# Mutating a minibinder against a Lactobacillus DUF3737 family protein

Target sequence: MWYDDNVKVENTTFETMSRSGIWYTKNILIKNSALQAPKLFRRASHIKLDNVHFVDAEETMWTCNDIKITNSQINGDHFGKDSKNIYLDHVSVVGNYVFYGAENIEVHHSTFVSKDAF

Starting binder sequence: DLFQISGNVSFIIRRGREFSKEELEEVKRRLRKSRSPSKGLLGMSKEELREFMRRRGIKQLIMVDENGNVIVL

Co-folded model of the target and the binder:
């Protein structure tokens, strides 16, 4: 599943996971879920998240491409490093070093509390 | 460098290259459609924003000011 080309998840809580969480995966759709494990989403693409709570987003969403996050909350440091083509709408981001080195970020109706973002 | 945005803001950050003219017009349309007023240009002056962009290697910053004008930095 974690290396599958099509991942769809709803109404789920992700707890602590192995080093290969959602890595090298494409076409990911997650709705109405809580993501409690750090280091999720590395080298993944075509990611759509709606109503998702990243409880611990430490070092999450690294080197990913084509990311759409809506109606979500992100709490943790180093989220989104070196990712590309990012769209955020109604997202709350709290954490330092978010989207560090990221390219092509579009933000709508969102809030940020971050040190050294972008 | 503290980066804080309270409230309902919309903006676009571009790092690698500038948007083409066609891309820029599409981006401006999406920002106008968002109808999210910028509060104090992300809480910074234009001068502060340009310095922030330089320090972070940001090529373009596109936002809507308090008067509803799309600003490209």
């Amino acid at each position: 599943m974690w290396y599958d080309d099509n991942v769809k998840v709803e109404n789920t809580t992700f707890e602590t996971m192995s080093r290969s969480g959602i890595w090298y995966t494409k076409n990911i759709l997650i709705k109405n879920s809580a993501l409690q494990a750090p280091k999720l989403f590395r080298r993944a693409s075509h990611i759509k998240l709606d109503n998702v709570h990243f409880v611990d987003a430490e070092e999450t969403m690294w080197t990913c491409n084509d990311i759409k996050i809506t109606n979500s909350q992100i709490n943790g440091d180093h989220f989104g490093k070196d990712s590309k083509n990012i769209y955020l709408d109604h997202v709350s981001v709290v954490g330092n070093y978010v989207f560090y080195g990221a390219e092509n970020i579009e933000v709508h109706h969102s809030t940020f509390v971050s040190k050294d973002a972008f | 460098d503290l980066f804080q945005i309270s409230g309902n803001v919309s903006f676009i950050i571009r790092r690698g290259r500038e948007f083409s003219k066609e891309e820029l017009e599409e981006v401006k349309r999406r920002l106008r459609k968002s109808r999210s007023p910028s509060k104090g240009l992300l809480g910074m002056s234009k001068e502060e924003l340009r310095e922030f962009m330089r320090r972070r290697g940001i090529k373009q910053l596109i936002m809507v000011d308090e008067n509803g004008n799309v600003i490209v930095l």

The site lies at the C-terminal end of this DUF3737 sequence, in strands and loops from Tyr100 to Phe118. The 73-residue binder pairs its first two strands with the target's backbone, and its helices add side-chain contacts. Residues numbered above 73 are always the target's, and mutations are always the binder's. Every structure and binding outcome here is computed rather than measured.

Each variant is compared with the baseline, the best design so far.

## 1. S36L/R56Y

Loop residue Ser36 grazes His109, while Arg56 in helix 2 forms a salt bridge with Asp116. The mutations bring a large predicted loss of affinity. No reliable complex emerges, and neither can be blamed separately.

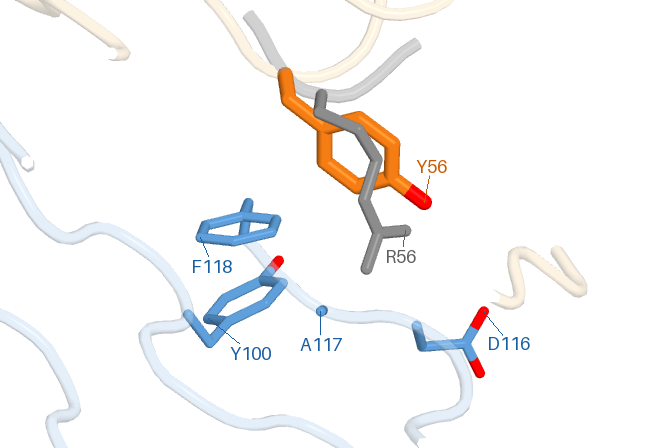
R56Y near Tyr100 and Asp116, with the old side chain gray, the new one orange and target residues blue. Throughout, dashed lines are the polar contacts of just the one model drawn; only those that persist from model to model count as bonds in the text.

## 2. K33E/I62V/N69E

Lys33 (helix 1), Ile62 (strand 4) and Asn69 (strand 5) make no lasting target contact. These mutations seem to leave modelled complex formation about unchanged, so the baseline stays. The replacements also lie outside the interface, although Ile5's packing on Phe112 and Arg56's salt bridge disappear.

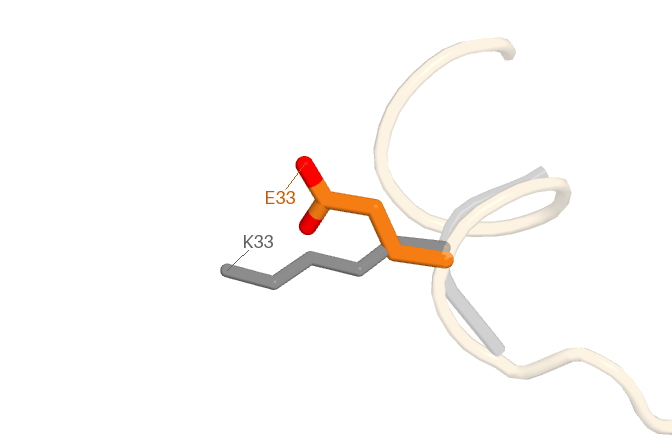
K33E, with no target residue nearby.

## 3. Q4I/N69E

Gln4 in strand 1 rests against Val113; Asn69 is off the interface. The pair tightens predicted binding and enters the baseline. Ile4 packs against Phe118 and forms a backbone hydrogen bond with Ser114, while Glu69 makes no contact. A β-branched residue may steady the strand, though this variant cannot separate the mutations.

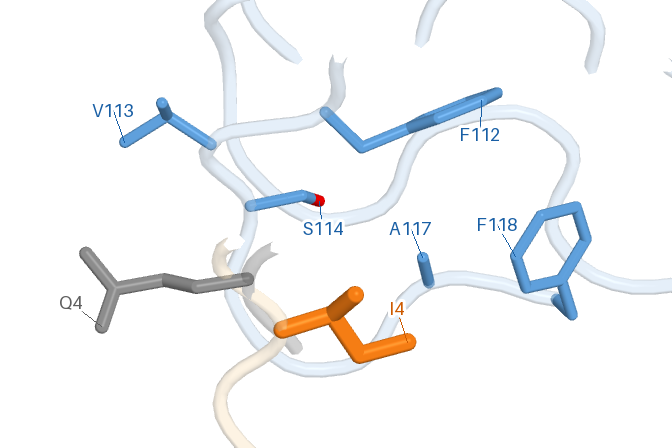
Q4I near target Val113, Ser114 and Phe118.

## 4. F11D/R56Y

Phe11 in strand 2 nestles among Val107, Phe112 and Phe118. Arg56 now touches Tyr100 and the backbone of Asp116 and Ala117. Predicted binding is greatly diminished, and the binder cannot be placed reliably. Burying a carboxylate among hydrophobic residues is probably costly, but Tyr56 may contribute.

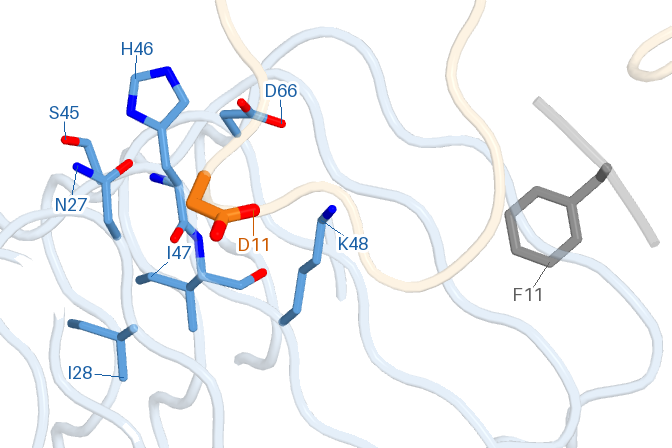
F11D overlaid on the earlier pose, with target Asn27, His46 and Lys48.

## 5. F19A

Loop residue Phe19 only brushes Asn104. With alanine, computed target engagement is reduced. Ala19 makes no lasting contact, and contacts shift at the binder's N terminus. The ring may support the binder's own fold; its slight target contact explains little.

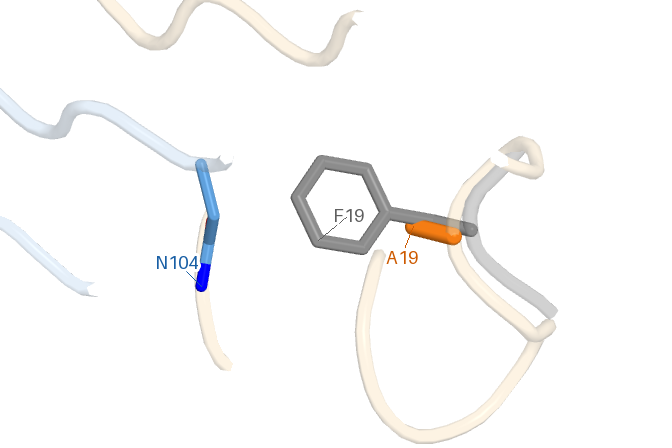
F19A near target Asn104.

## 6. S6Q/N8F/R56K

Ser6 in strand 1 pairs with Phe112, loop residue Asn8 hydrogen-bonds to His109, Ser110 and Thr111, and Arg56 contacts Tyr100, Asp116 and Ala117. The variant shows a loss in predicted affinity. Gln6 disengages, Phe8 lies against Asn8's former partners, and Lys56 against Phe118. The new packing may not repay the lost hydrogen bonds.

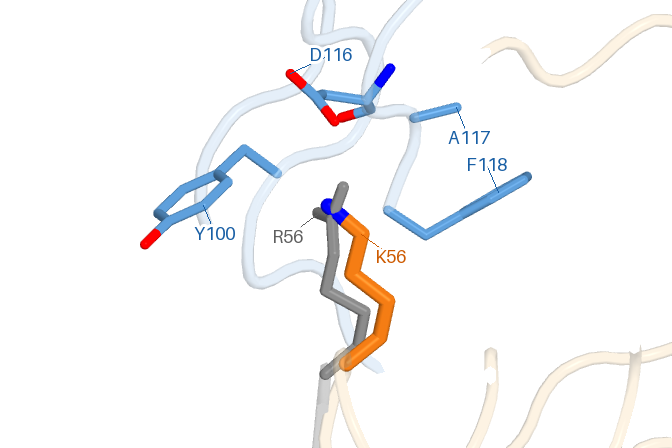
R56K near target Tyr100, Asp116 and Phe118.

## 7. K33E/G43N/M63L

Lys33, loop residue Gly43 and Met63 in strand 4 all lack stable target contacts. Together the mutations favor modelled complex formation and are carried forward. None of the new residues engages the target, but Phe3 gains packing against Ala117 and Phe118, suggesting an indirect effect.

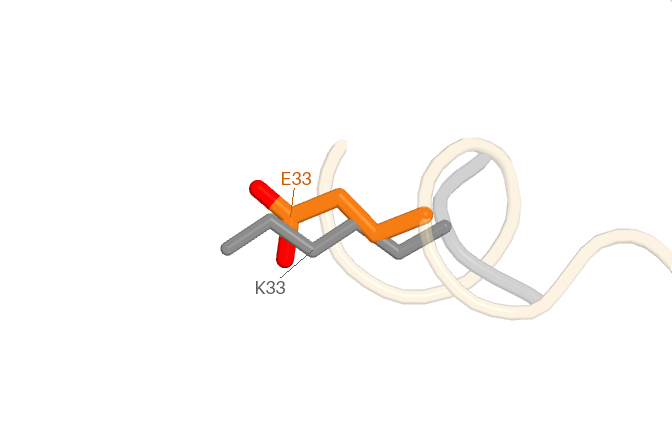
K33E, with no target residue in range.

## 8. I12K

Ile12 in strand 2 lies against Glu106. Lysine sharply loosens predicted binding, leaving no dependable pose. Although its charge complements glutamate, it may support the paired strand less well than β-branched isoleucine.

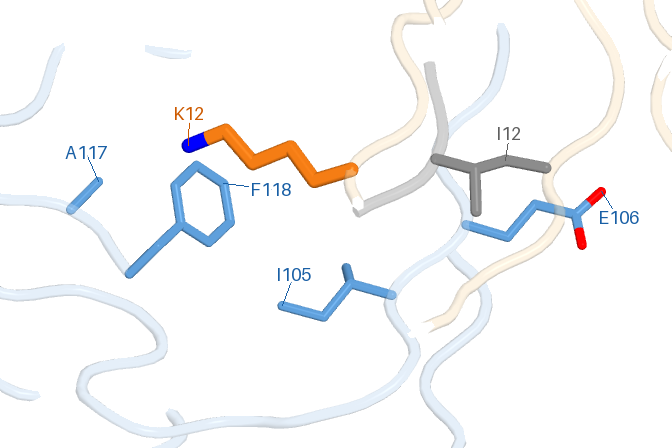
I12K overlaid on the earlier pose, near target Ile105 and Glu106.

## 9. G7T/R15N

Both positions sit in loops. Gly7 skims Ser110 and Thr111; Arg15 touches Gly101 and Glu103 and hydrogen-bonds to the backbone of Ala102 and Phe118. Predicted binding is essentially unaffected, and the baseline stays. Thr7 remains peripheral, while Asn15 touches Glu103 and bonds to Asn104, perhaps compensating for arginine's lost bonds.

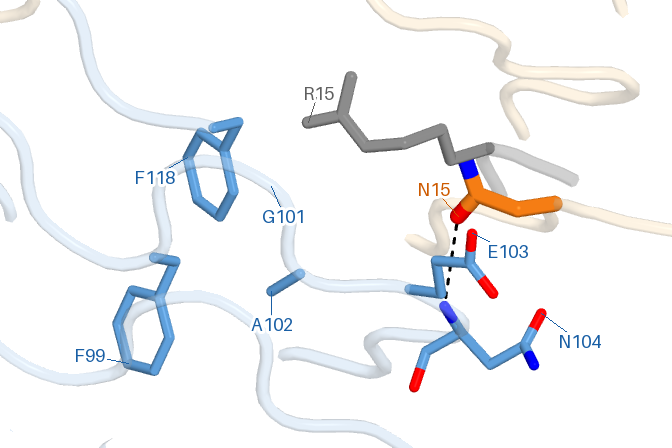
R15N near target Ala102, Glu103 and Asn104.

## 10. I4Q

Ile4, now resting against Val113, reverts to glutamine. Computed engagement is greatly reduced. Gln4 only grazes Ser114 and Lys115, and Asp1 loses its backbone pairing with Asp116. This isolates position 4 and suggests that isoleucine drove the gain in variant 3.

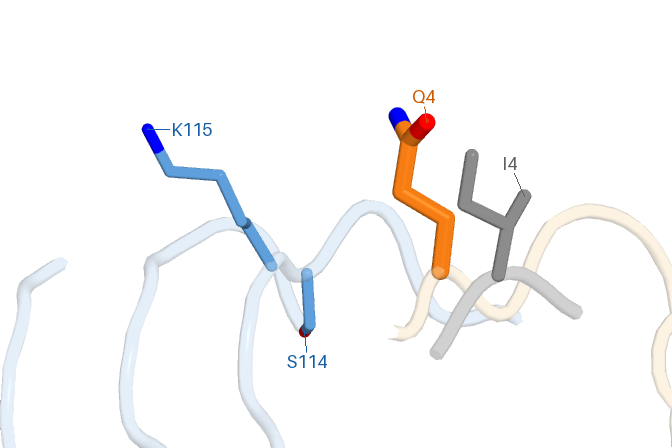
I4Q near target Ser114 and Lys115, with the old binder overlaid on the new pose.

## 11. D1K/N8F

Terminal Asp1 pairs with Asp116 through the backbone despite their like charges, and Asn8 touches His109. The mutations lower predicted affinity. Phe8 again covers His109 through Thr111, but Lys1 scarcely reaches Asp116 and forms no salt bridge. Either the lost pairing or the bulky ring could be responsible.

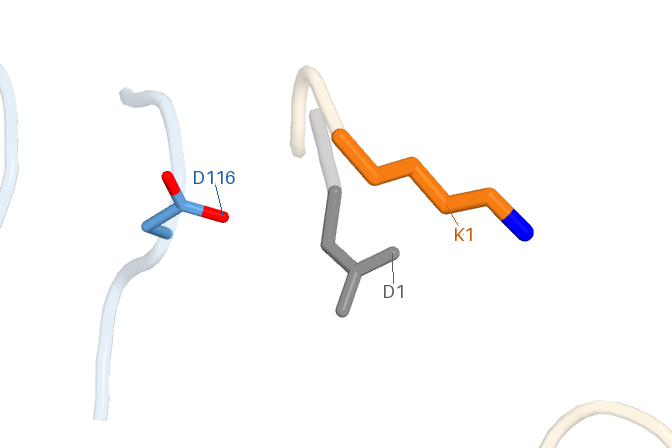
D1K near target Asp116.

## 12. I12N

Ile12, packed against Glu106, becomes asparagine. This strongly disfavors modelled complex formation. Asn12 keeps the packing and adds a hydrogen bond to Glu106, but neighboring Arg14 loses its packing on Asn104. As with lysine, a polar residue probably supports this strand poorly.

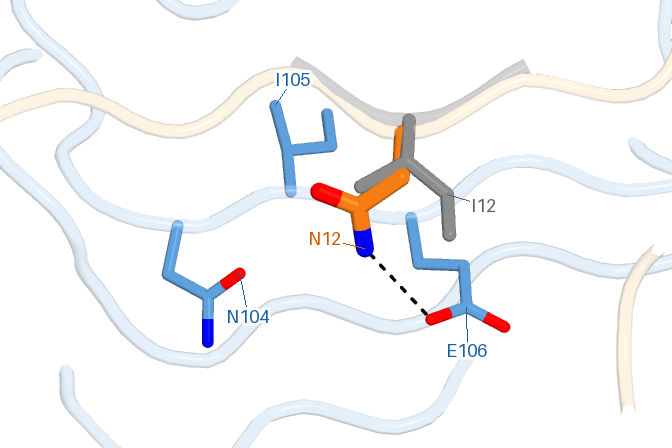
I12N near target Asn104, Ile105 and Glu106.

## 13. L41Y

Leu41 in strand 3 has no persistent target contact. Tyrosine tightens predicted binding and joins the baseline. Tyr41 also stays off the target, while Ile5 gains packing against Thr111 and some contacts with His109 and Ala117 vanish. These shifts do not clearly explain the gain.

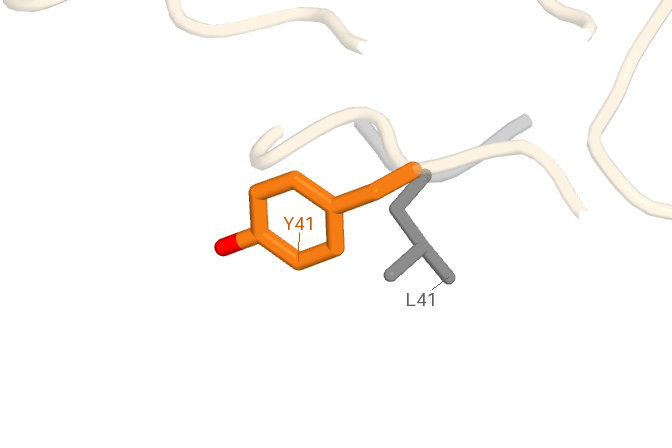
L41Y, with no target residue nearby.

## 14. R15L

Arg15 touches Gly101 and hydrogen-bonds to Ala102, Glu103 and Phe118. Predicted binding is greatly diminished by leucine, which packs against Ala102 and Glu103 without those bonds. Since asparagine was tolerated, the need seems to be hydrogen bonding rather than positive charge.

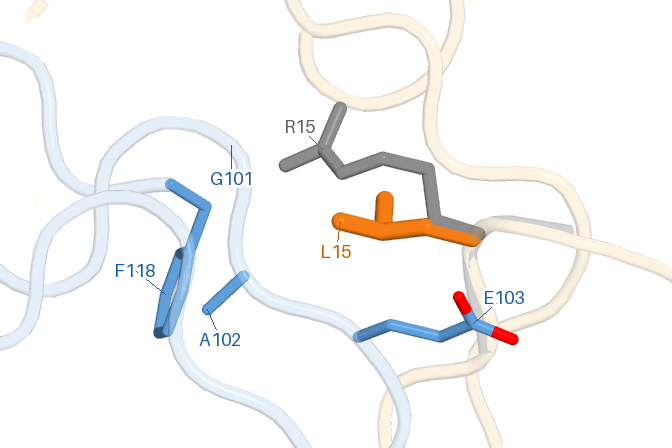
R15L near target Ala102, Glu103 and Phe118.

## 15. F11I/F52Y

Phe11 contacts Val107, Phe112 and Phe118, and Phe52 in helix 2 also meets Phe118. Computed engagement falls steeply. Ile11 retains only Val107, while Tyr52 trades its packing for a hydrogen bond to Ala117's backbone. Both changes plausibly erode the aromatic cluster.

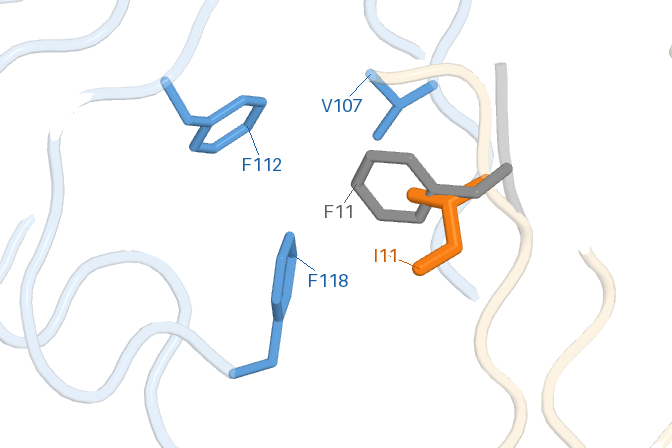
F11I near target Val107, Phe112 and Phe118.

## 16. D1Q/I4Q/Y41L

Asp1 pairs with Asp116, Ile4 now just brushes Phe112, and Tyr41 lies off the interface. The variant loses predicted affinity. Gln1 and Leu41 make no stable contact, and Gln4 skims Ser114 and Lys115. Undoing two favorable mutations probably contributes, leaving the role of D1Q unclear.

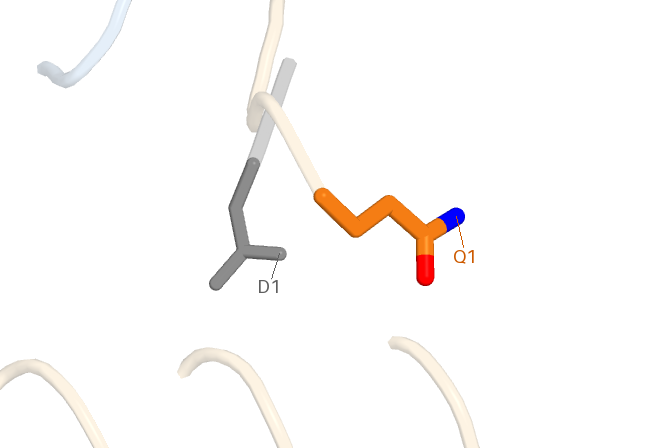
D1Q, with the old binder overlaid on the new pose and no target residue nearby.

## 17. R15K/R30E/S34R

Arg15 bonds to Ala102, Glu103 and Phe118. In helix 1, Arg30 forms a salt bridge with Glu106, and Ser34 bonds to His108 and His109. Modelled complex formation is about unchanged, so the baseline stays. Lys15 keeps bonds to Glu103 and Phe118, Glu30 disengages, and Arg34 engages Tyr87 and His108. The salt bridge may be dispensable, or its loss offset.

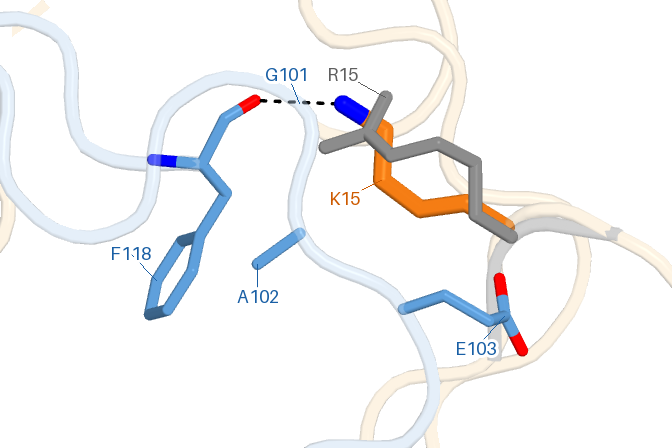
R15K near target Glu103 and Phe118.

## 18. S34H

Ser34, bonded to His108 and His109, becomes histidine. The mutation preserves predicted binding and is not retained. His34 packs against both target histidines and hydrogen-bonds to Tyr87 instead of His108, apparently an even exchange.

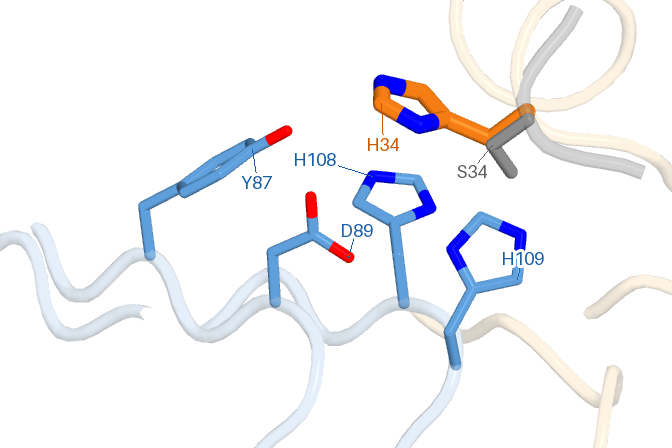
S34H near target Tyr87, His108 and His109.

## 19. L2Y/I13T/R14Q

Leu2 in strand 1 grazes Ser114 and Lys115. In strand 2, Ile13 pairs with Asn104 and Ile105 and touches Phe118, while Arg14 forms a salt bridge with Glu103. Predicted binding is diminished. Tyr2 packs more fully, but Thr13 keeps only the Ile105 pairing and Gln14 loses the salt bridge. The strand 2 losses probably outweigh the added packing.

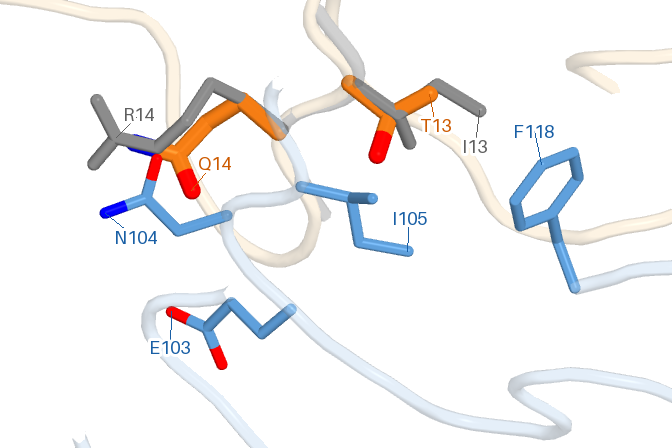
I13T/R14Q near target Glu103, Asn104, Ile105 and Phe118.

## What the target wants from a binder

The best design is variant 13, carrying Q4I/K33E/L41Y/G43N/M63L/N69E. It is predicted to bind far better than the start, with a confidently modelled interface.

Final sequence: DLFIISGNVSFIIRRGREFSKEELEEVKRRLRESRSPSKGYLNMSKEELREFMRRRGIKQLILVDENGEVIVL

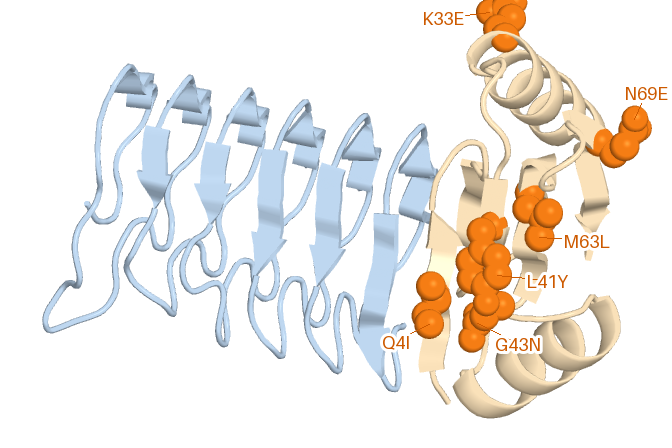
The final complex, with the target pale blue, the binder pale orange and side chains changed from the start as orange spheres.

The predictions favor backbone pairing along two target segments: binder residues 1, 3 and 5 with Asp116, Ser114 and Phe112, and residues 11 and 13 with Val107, Ile105 and Asn104. Hydrophobic side chains from the binder's Phe3, Ile5, Phe11, Ile13 and Phe52 cover the patch formed by Val107, Phe112 and Phe118.

Single mutations support isoleucine at positions 4 and 12 and, away from the interface, tyrosine at 41. Position 15 appears to need a hydrogen-bonding side chain, while position 34 accepts several polar residues. Arg14 complements Glu103, and Arg56 lies against Tyr100 and Phe118, though neither is tested alone.

The predictions disfavor glutamine at 4, lysine or asparagine at 12, and leucine at 15. Combined mutations also caution against replacing Phe11, Ile13, Phe52 or Arg56, or placing phenylalanine at 8. Overall, they favor keeping the paired strands and their hydrophobic side chains intact over trading them for an extra polar contact.